# Designing a nanobody against SsgA

The binder covers a patch of the Frankiaceae sporulation protein SsgA made of several strands and their neighbouring loops, where hydrophobic side chains lie among polar and acidic ones. All structures and binding effects described here are computed, and none has been measured.

Target sequence: MTIRHDCVAAELTVRLVQPGGPPLPLAARIRYEQDDPFAVTVDFHTGPDSMVTWTFARDLLRDGVDAPSGEGDVQVWPAKLGGGPVSLEVSSPSGHALFELPRQKVVAFLERTYAAVPLDTESRHFDVEAFLSTLTGLGPEG

Starting nanobody: DVQLVESGGGLVQPGGSLRLSCAASESLSSIKLMAWYRQGPGEQRELVAVISGLDVTSYADSVKGRFTISRDNAKNMVYLLMSNLRPEDTAVYYCNRSPSAPWGQGTQVTVSS

Co-folded model of the target and the binder:
């Protein structure tokens, strides 16, 4: 059986929050691949040939729609209670940025991902044999 | 786990002010986001204010313009300055990074004439 490249994706206009200025709109694409079932990825288009990519837990994004969620380099929370944008704050050694994502598009995207791979079924889509082969084939750093 | 100790609650008249404090056992810069929540009598706990790792703040509509969240990373403290208090602000107030993290004891704020 040929494995399909089933990918849930949505195009977003996000807002980069700037100190002392109006938010900067950026094009972004959020995506979910069934063969990486615990993760979502956001591609931020920072210029004509420039893109910055962040990958983080699907459940982190889901939980962040309604309450603060995340650890370390990725934090998600509702920017306003009762229906405002979804805040996404990311940090790395090279930078620290806060984006506001359109709530309705985030919720619709998540619904599509959970329709494709329901909660608590993610491990059925993870390639356990391929993962185990990397462990048994590699062993302790060798 | 981060230990969180809330303080600064008390009895205050309507229109009064209080400053709540949240002492953390670990560096707040490594936690980044902190929030205040409150739970009134017979109510669910609700998010009141958020301060992000970039010190960007957000507030529930019911408290916007009256409450100010801030933090001092050098002291490992988060604050909630509450002004123009109303009886409906009566609640136990908690600080936390997320609802799934362990909760502290909270601090009682009572607003009554």
């Amino acid at each position: 059986m040929t494995i399909r490249h089933d990918c849930v994706a949505a195009e977003l206009t996000v807002r980069l929050v700037q100190p002392g200025g109006p938010p900067l709109p950026l094009a972004a694409r959020i995506r979910y691949e069934q063969d990486d079932p615990f993760a979502v990825t956001v591609d931020f288009h920072t210029g004509p040939d420039s893109m910055v990519t962040w990958t983080f837990a699907r459940d982190l994004l889901r939980d962040g729609v309604d309450a603060p969620s995340g650890e370390g380099d990725v934090q998600v929370w509702p920017a306003k209670l009762g229906g405002g944008p979804v805040s996404l704050e990311v940090s790395s050694p090279s930078g620290h940025a806060l984006f506001e994502l359109p709530r309705q598009k985030v919720v619709a995207f998540l619904e599509r991902t959970y329709a494709a791979v329901p909660l608590d079924t993610e491990s059925r889509h993870f390639d356990v044999e391929a993962f185990l082969s990397t462990l048994t084939g590699l062993g302790p750093e060798g | 786990d981060v230990q969180l100790v809330e303080s600064g609650g008390g009895l205050v008249q309507p229109g009064g002010s209080l400053r709540l404090s949240c002492a953390a056992s670990e560096s707040l810069s490594s936690i980044k986001l902190m929030a205040w929540y409150r739970q009134g009598p017979g109510e669910q706990r609700e998010l009141v204010a958020v301060i992000s790792g970039l010190d960007v703040t957000s507030y529930a509509d019911s408290v916007k313009g009256r409450f100010t969240i801030s933090r001092d990373n050098a002291k490992n403290m988060v604050y909630l300055l509450m002004s123009n208090l109303r009886p409906e602000d009566t609640a136990v107030y908690y600080c936390n990074r997320s609802p799934s993290a362990p909760w502290g004891q909270g601090t009682q704020v009572t607003v009554s004439s």

Numbering is sequential along each chain and follows no antibody scheme. Each candidate makes substitutions in the working design, the best binder so far, and is compared with it.

## 1. R97T

R97T, in CDR3, is expected to hurt binding and is not kept. Both arginine and threonine only graze target Pro68, so direct contacts explain little. Elsewhere, binder Lys32 loses its salt bridge to target Asp73 and its hydrogen bond to the Gly72 backbone. Removing a positive charge near an acidic loop may also cost something.

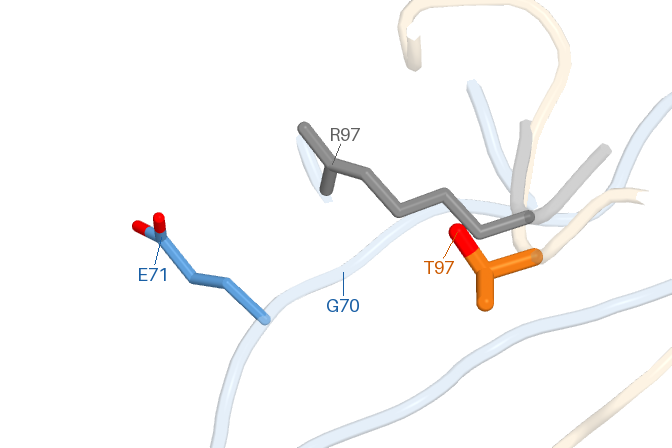
R97T beside target Gly70 and Glu71, with the old side chain gray, the new one orange and target residues blue. Only one of the repeated predictions is pictured each time, with dashes for its possible hydrogen bonds; the text follows the consensus of the predictions, so the two can differ.

## 2. L54D

With L54D, in CDR2, the candidate comes out behind in the prediction. Leucine packs against target Glu89, His96, Ala97 and Leu98, and its backbone hydrogen-bonds to Glu89. Aspartate trades all this for a hydrogen bond to His96 and puts a negative charge near Glu89, which also loses its bonds to binder Ser52 and Gly53. Repulsion and lost packing are the likely costs.

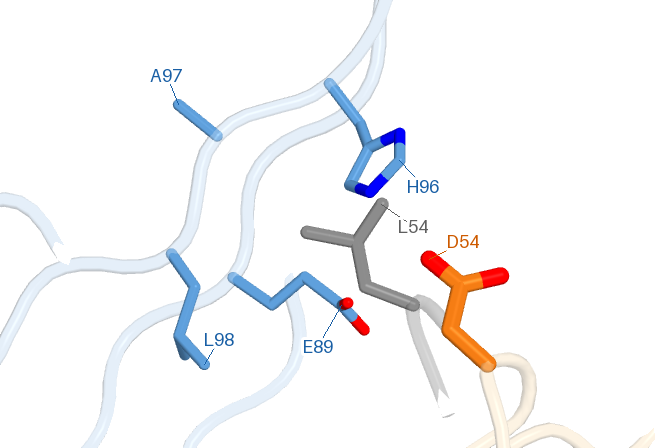
L54D with target Glu89, His96, Ala97 and Leu98.

## 3. L54M + Y59M

The CDR2 pair L54M + Y59M is predicted to boost binding and becomes the working design. Met54, hydrophobic but more flexible than leucine, keeps the backbone bond to target Glu89 and the packing on Glu89, His96 and Leu98, though not Ala97. Met59 brushes target Leu81, where tyrosine had no stable contact. Binder Lys32, Val50 and Ser58 gain packing on target Gln75, Pro68 and Leu81, respectively. Neither substitution can be credited alone.

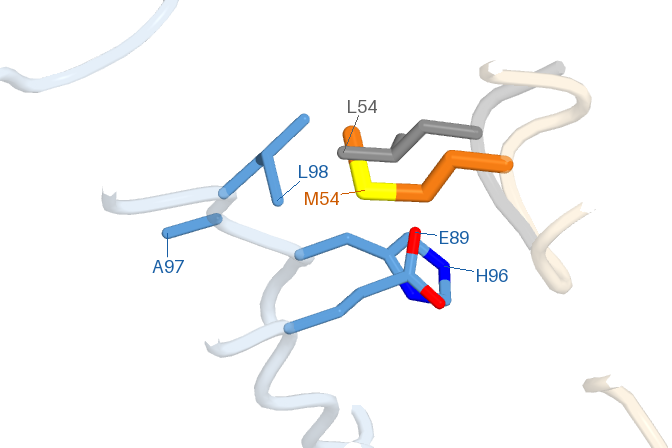
L54M with target Glu89, His96, Ala97 and Leu98.

## 4. I31V

I31V, in CDR1, is predicted to diminish binding sharply. Isoleucine only skims target Gln75, and valine makes no lasting contact, which hardly accounts for so large an effect. Binder Lys32, Val50 and Met54 each lose a packing contact, while Tyr37 and Met54 find new ones. Ile31 may help shape the loop, and it stays.

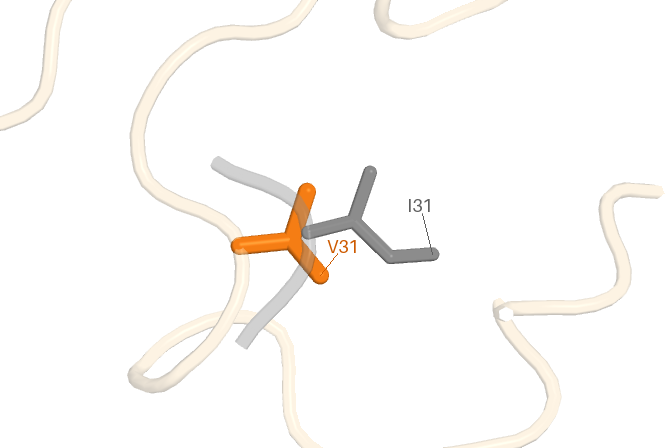
I31V, with no target residue near enough to be drawn.

## 5. L33Y + V56Y

L33Y + V56Y, spanning CDR1 and CDR2, falls far behind in the prediction. In the working design, Leu33 rests on target Pro68, Gln75 and Trp77, and Val56 on target Leu98. The candidate has no reliably modelled binding position, so its contacts are unknown. Either ring could be too bulky, and both are discarded.

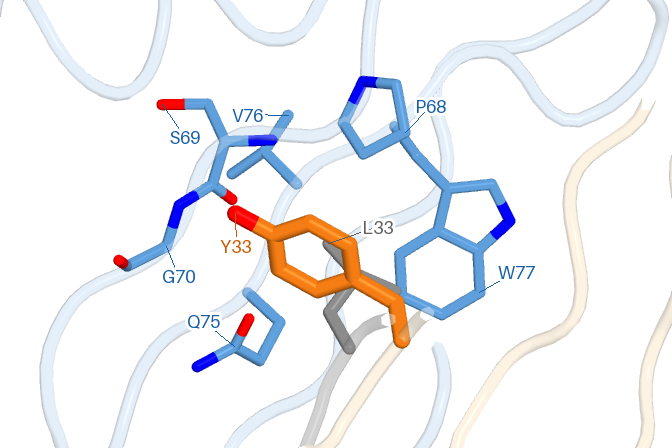
L33Y with target Pro68, Ser69, Gly70, Gln75, Val76 and Trp77.

## 6. V50I

V50I, in CDR2, is expected to help and is carried forward. Valine packs on target Pro68 and Trp77; isoleucine, one carbon larger, also reaches Pro78 and Leu81. Binder Ser58 gains a hydrogen bond to the target Pro78 backbone. Fuller hydrophobic packing appears to outweigh the loss of the Lys32 salt bridge and of the bonds from binder Ser52 and Gly53 to target Glu89.

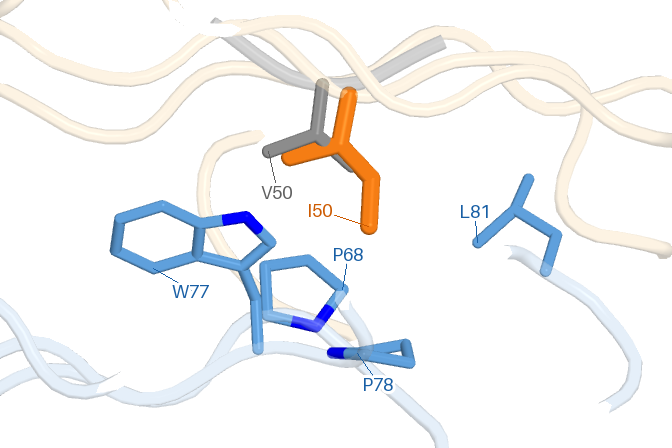
V50I with target Pro68, Trp77, Pro78 and Leu81.

## 7. L33I + I50V

Together, L33I + I50V are predicted to diminish binding, and neither is retained. Ile33 touches the same target residues as leucine: Pro68, Gln75 and Trp77. Val50 gives up target Pro78 and Leu81, although the Lys32 salt bridge returns. Undoing the previous gain could explain the result, but the branching of Ile33 may contribute too.

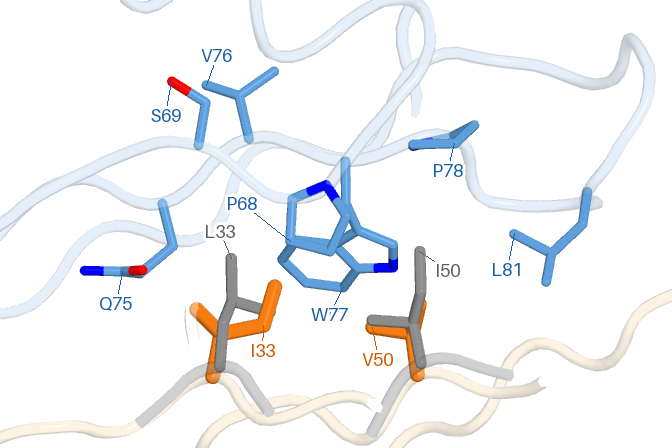
L33I + I50V with target Pro68, Trp77, Pro78, Leu81 and neighbours.

## 8. L33Y

On its own, L33Y is expected to hurt badly and is dropped. The leucine packing on target Pro68, Gln75 and Trp77 gives way to a complex that cannot be modelled with confidence. A broad, rigid ring probably does not fit here. This could suffice to explain candidate 5, leaving the effect of V56Y unknown.

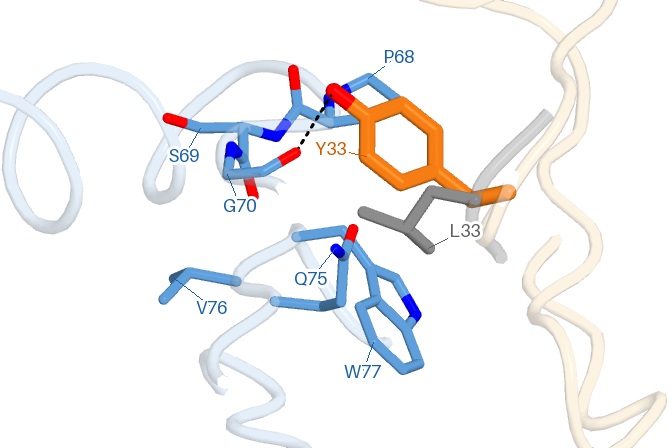
L33Y alone, with target Pro68, Gln75, Trp77 and neighbours.

## 9. K32Y

K32Y, in CDR1, comes out behind in the prediction. Lysine packs along target Gln75 and hydrogen-bonds to Ser91, whereas tyrosine makes only glancing contact with Gln75. A flexible, positive side chain seems better suited to this polar, acidic area, so Lys32 remains.

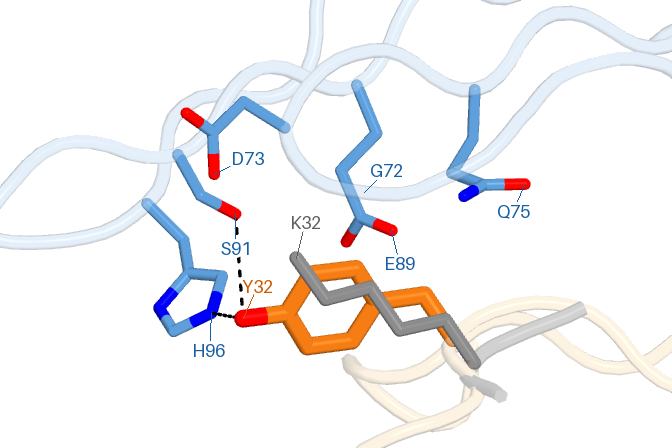
K32Y with target Gly72, Asp73, Gln75, Glu89, Ser91 and His96.

## 10. L33R

L33R comes out ahead in the prediction and joins the working design. Arginine preserves the packing on target Pro68, Gln75 and Trp77 and adds hydrogen bonds to the backbones of Ser69, Gly70 and Val76. Its hydrocarbon stem apparently stands in for leucine while its tip reaches backbone carbonyls. The backbones of binder Arg33 and Ile31 also bond to target Gln75, though binder Ile50 loses contact with target Pro68 and Pro78.

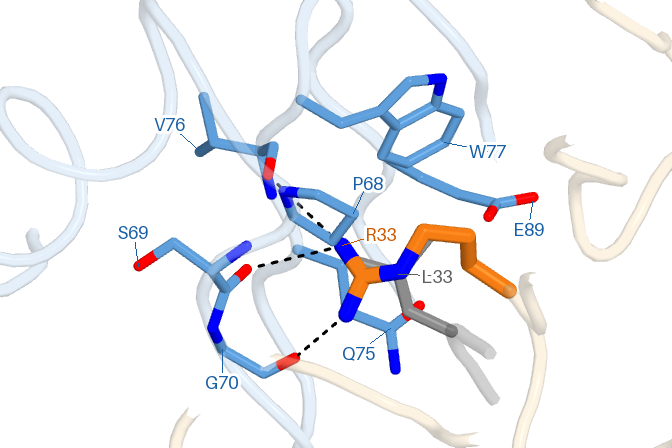
L33R with target Pro68, Ser69, Gly70, Gln75, Val76, Trp77 and Glu89.

## 11. R33I

R33I is predicted to diminish binding, so arginine stays. Isoleucine retains the packing on target Pro68, Gln75 and Trp77 and the backbone bond to Gln75, but its side chain cannot bond to Ser69, Gly70 or Val76. This suggests that arginine's advantage lies in its polar tip.

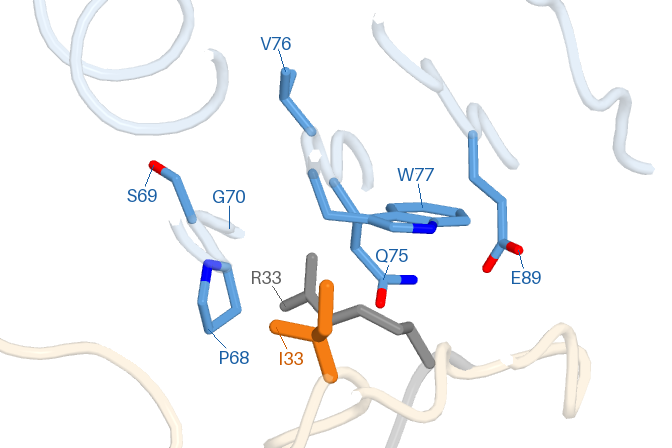
R33I with target Ser69, Gly70, Val76, Trp77 and neighbours.

## 12. R33K + I50A

R33K + I50A is expected to hurt severely and is set aside. No dependable bound arrangement emerges. Lysine keeps the charge but lacks arginine's flat array of hydrogen-bond donors, and alanine is probably too short to replace isoleucine against target Trp77 and Leu81. The two effects cannot be separated.

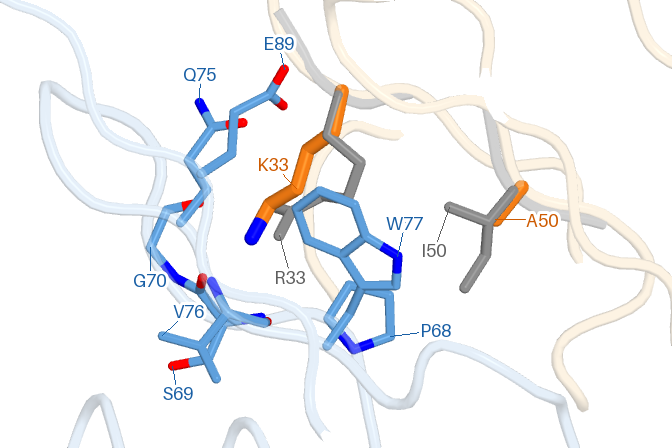
R33K + I50A laid onto the earlier design's pose, with target Pro68, Gln75, Trp77 and neighbours.

## 13. S52G

For S52G, in CDR2, the prediction puts the candidate far behind. Serine packs against target Trp77, which glycine scarcely reaches. Binder Met54 also loses its backbone bond to target Glu89 and its packing on Ala97 and Leu98, touching Val17 instead. Glycine's flexibility may unsettle the loop, and Ser52 is kept.

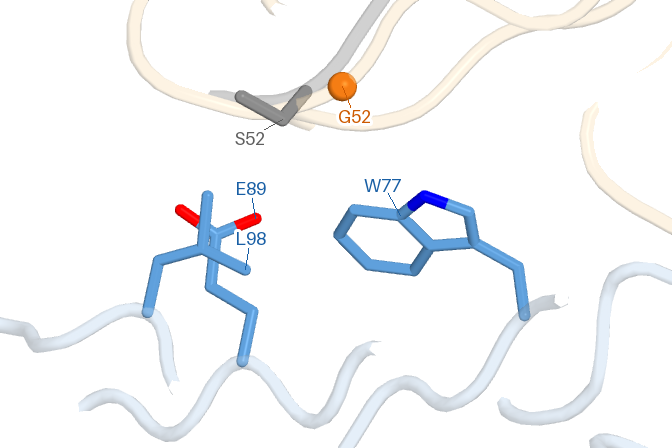
S52G with target Trp77, Glu89 and Leu98.

## 14. G53V

G53V, in CDR2, leaves predicted binding about the same and is not adopted. Valine keeps the backbone bond to target Glu89 and adds packing on Glu89 and His96, and the Lys32 salt bridge reappears. However, binder Met54 loses its Glu89 bond and Leu98 contact, and binder Ser58 its bond to the target Leu81 backbone. Gains and losses seem to cancel.

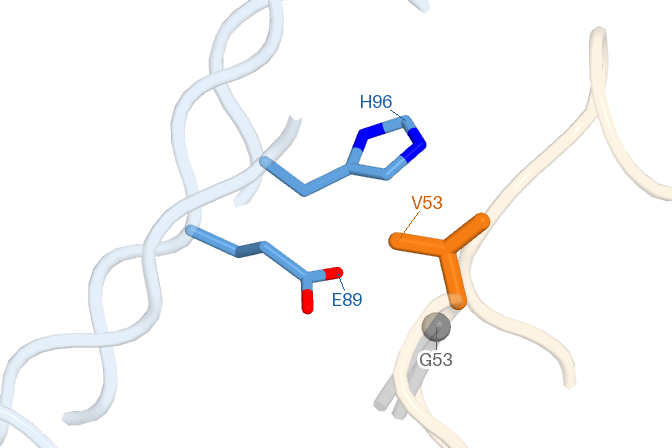
G53V with target Glu89 and His96.

## 15. S98G + S100P

In CDR3, S98G + S100P is expected to hurt, and the working design stands. Both serines hydrogen-bond to target Glu71, and Ser98 also packs on Pro68 and Glu71. Gly98 merely grazes Pro68, while Pro100 rests on Glu71 without bonding. Losing the hydroxyls is a plausible cause, though neither is tested alone and binder Met54 and Pro99 also lose contacts.

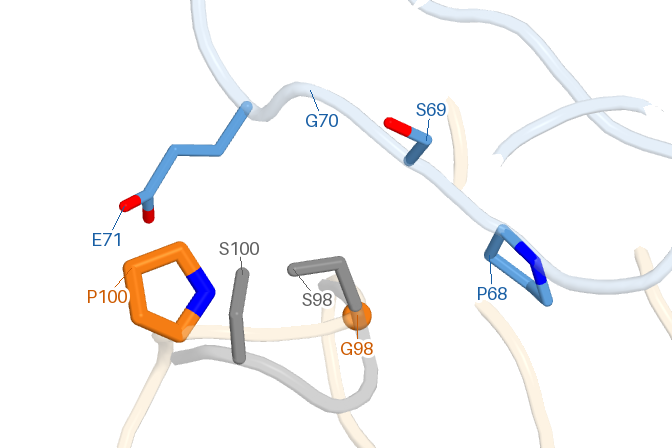
S98G + S100P with target Pro68, Ser69, Gly70 and Glu71.

## 16. R33S

R33S is predicted to diminish binding greatly and is not kept. Serine hydrogen-bonds to target Gln75 and touches Trp77, but loses the packing on Pro68 and Gln75 and the bonds to the Ser69, Gly70 and Val76 backbones. Binder Ser98 also loses its bond to target Glu71. The larger setback than with isoleucine suggests that packing matters alongside hydrogen bonding.

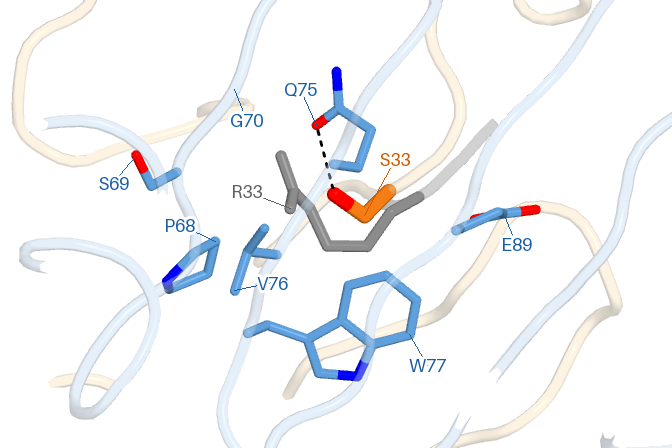
R33S with target Pro68, Ser69, Gly70, Gln75, Val76, Trp77 and Glu89.

## What this target wants from a binder

The best design is candidate 10, carrying L33R + V50I + L54M + Y59M. It comes out far ahead of the starting nanobody in the prediction, with a confidently modelled interface.

Final sequence: DVQLVESGGGLVQPGGSLRLSCAASESLSSIKRMAWYRQGPGEQRELVAIISGMDVTSMADSVKGRFTISRDNAKNMVYLLMSNLRPEDTAVYYCNRSPSAPWGQGTQVTVSS

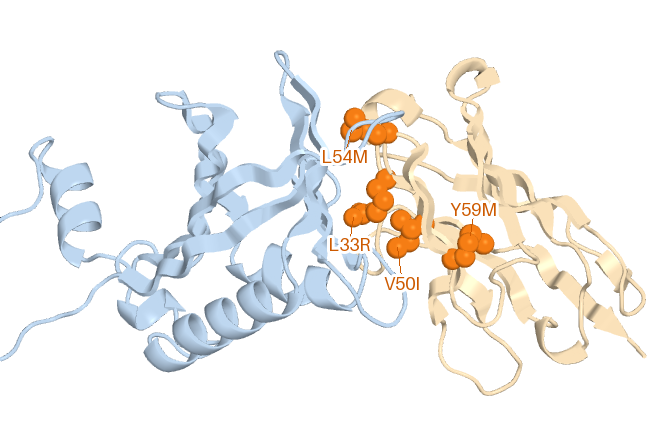
The final complex, with the target pale blue, the binder pale orange and side chains that differ from the start as orange spheres.

The predictions favor a binder built around target Pro68, Gln75 and Trp77. Binder position 33 does best with arginine, which packs on all three and bonds to the nearby backbone. Aliphatic residues do less well there, and tyrosine and serine do very poorly.

In CDR2, the favored choices are isoleucine at 50 against target Trp77 and Leu81, serine at 52, and a hydrophobic residue such as methionine at 54 against target His96 and Leu98. Position 53 tolerates glycine or valine, both bonding to target Glu89 through the backbone. Around this core, the predictions favor keeping binder Ile31, Lys32 and Arg97, along with the CDR3 serines that bond to target Glu71.

Substitutions to avoid include an acid at 54, tyrosine at 32, glycine at 52 and even the modest trim to valine at 31. The salt bridge from binder Lys32 to target Asp73 is a poor guide to predicted binding: it comes and goes, and the best design lacks it.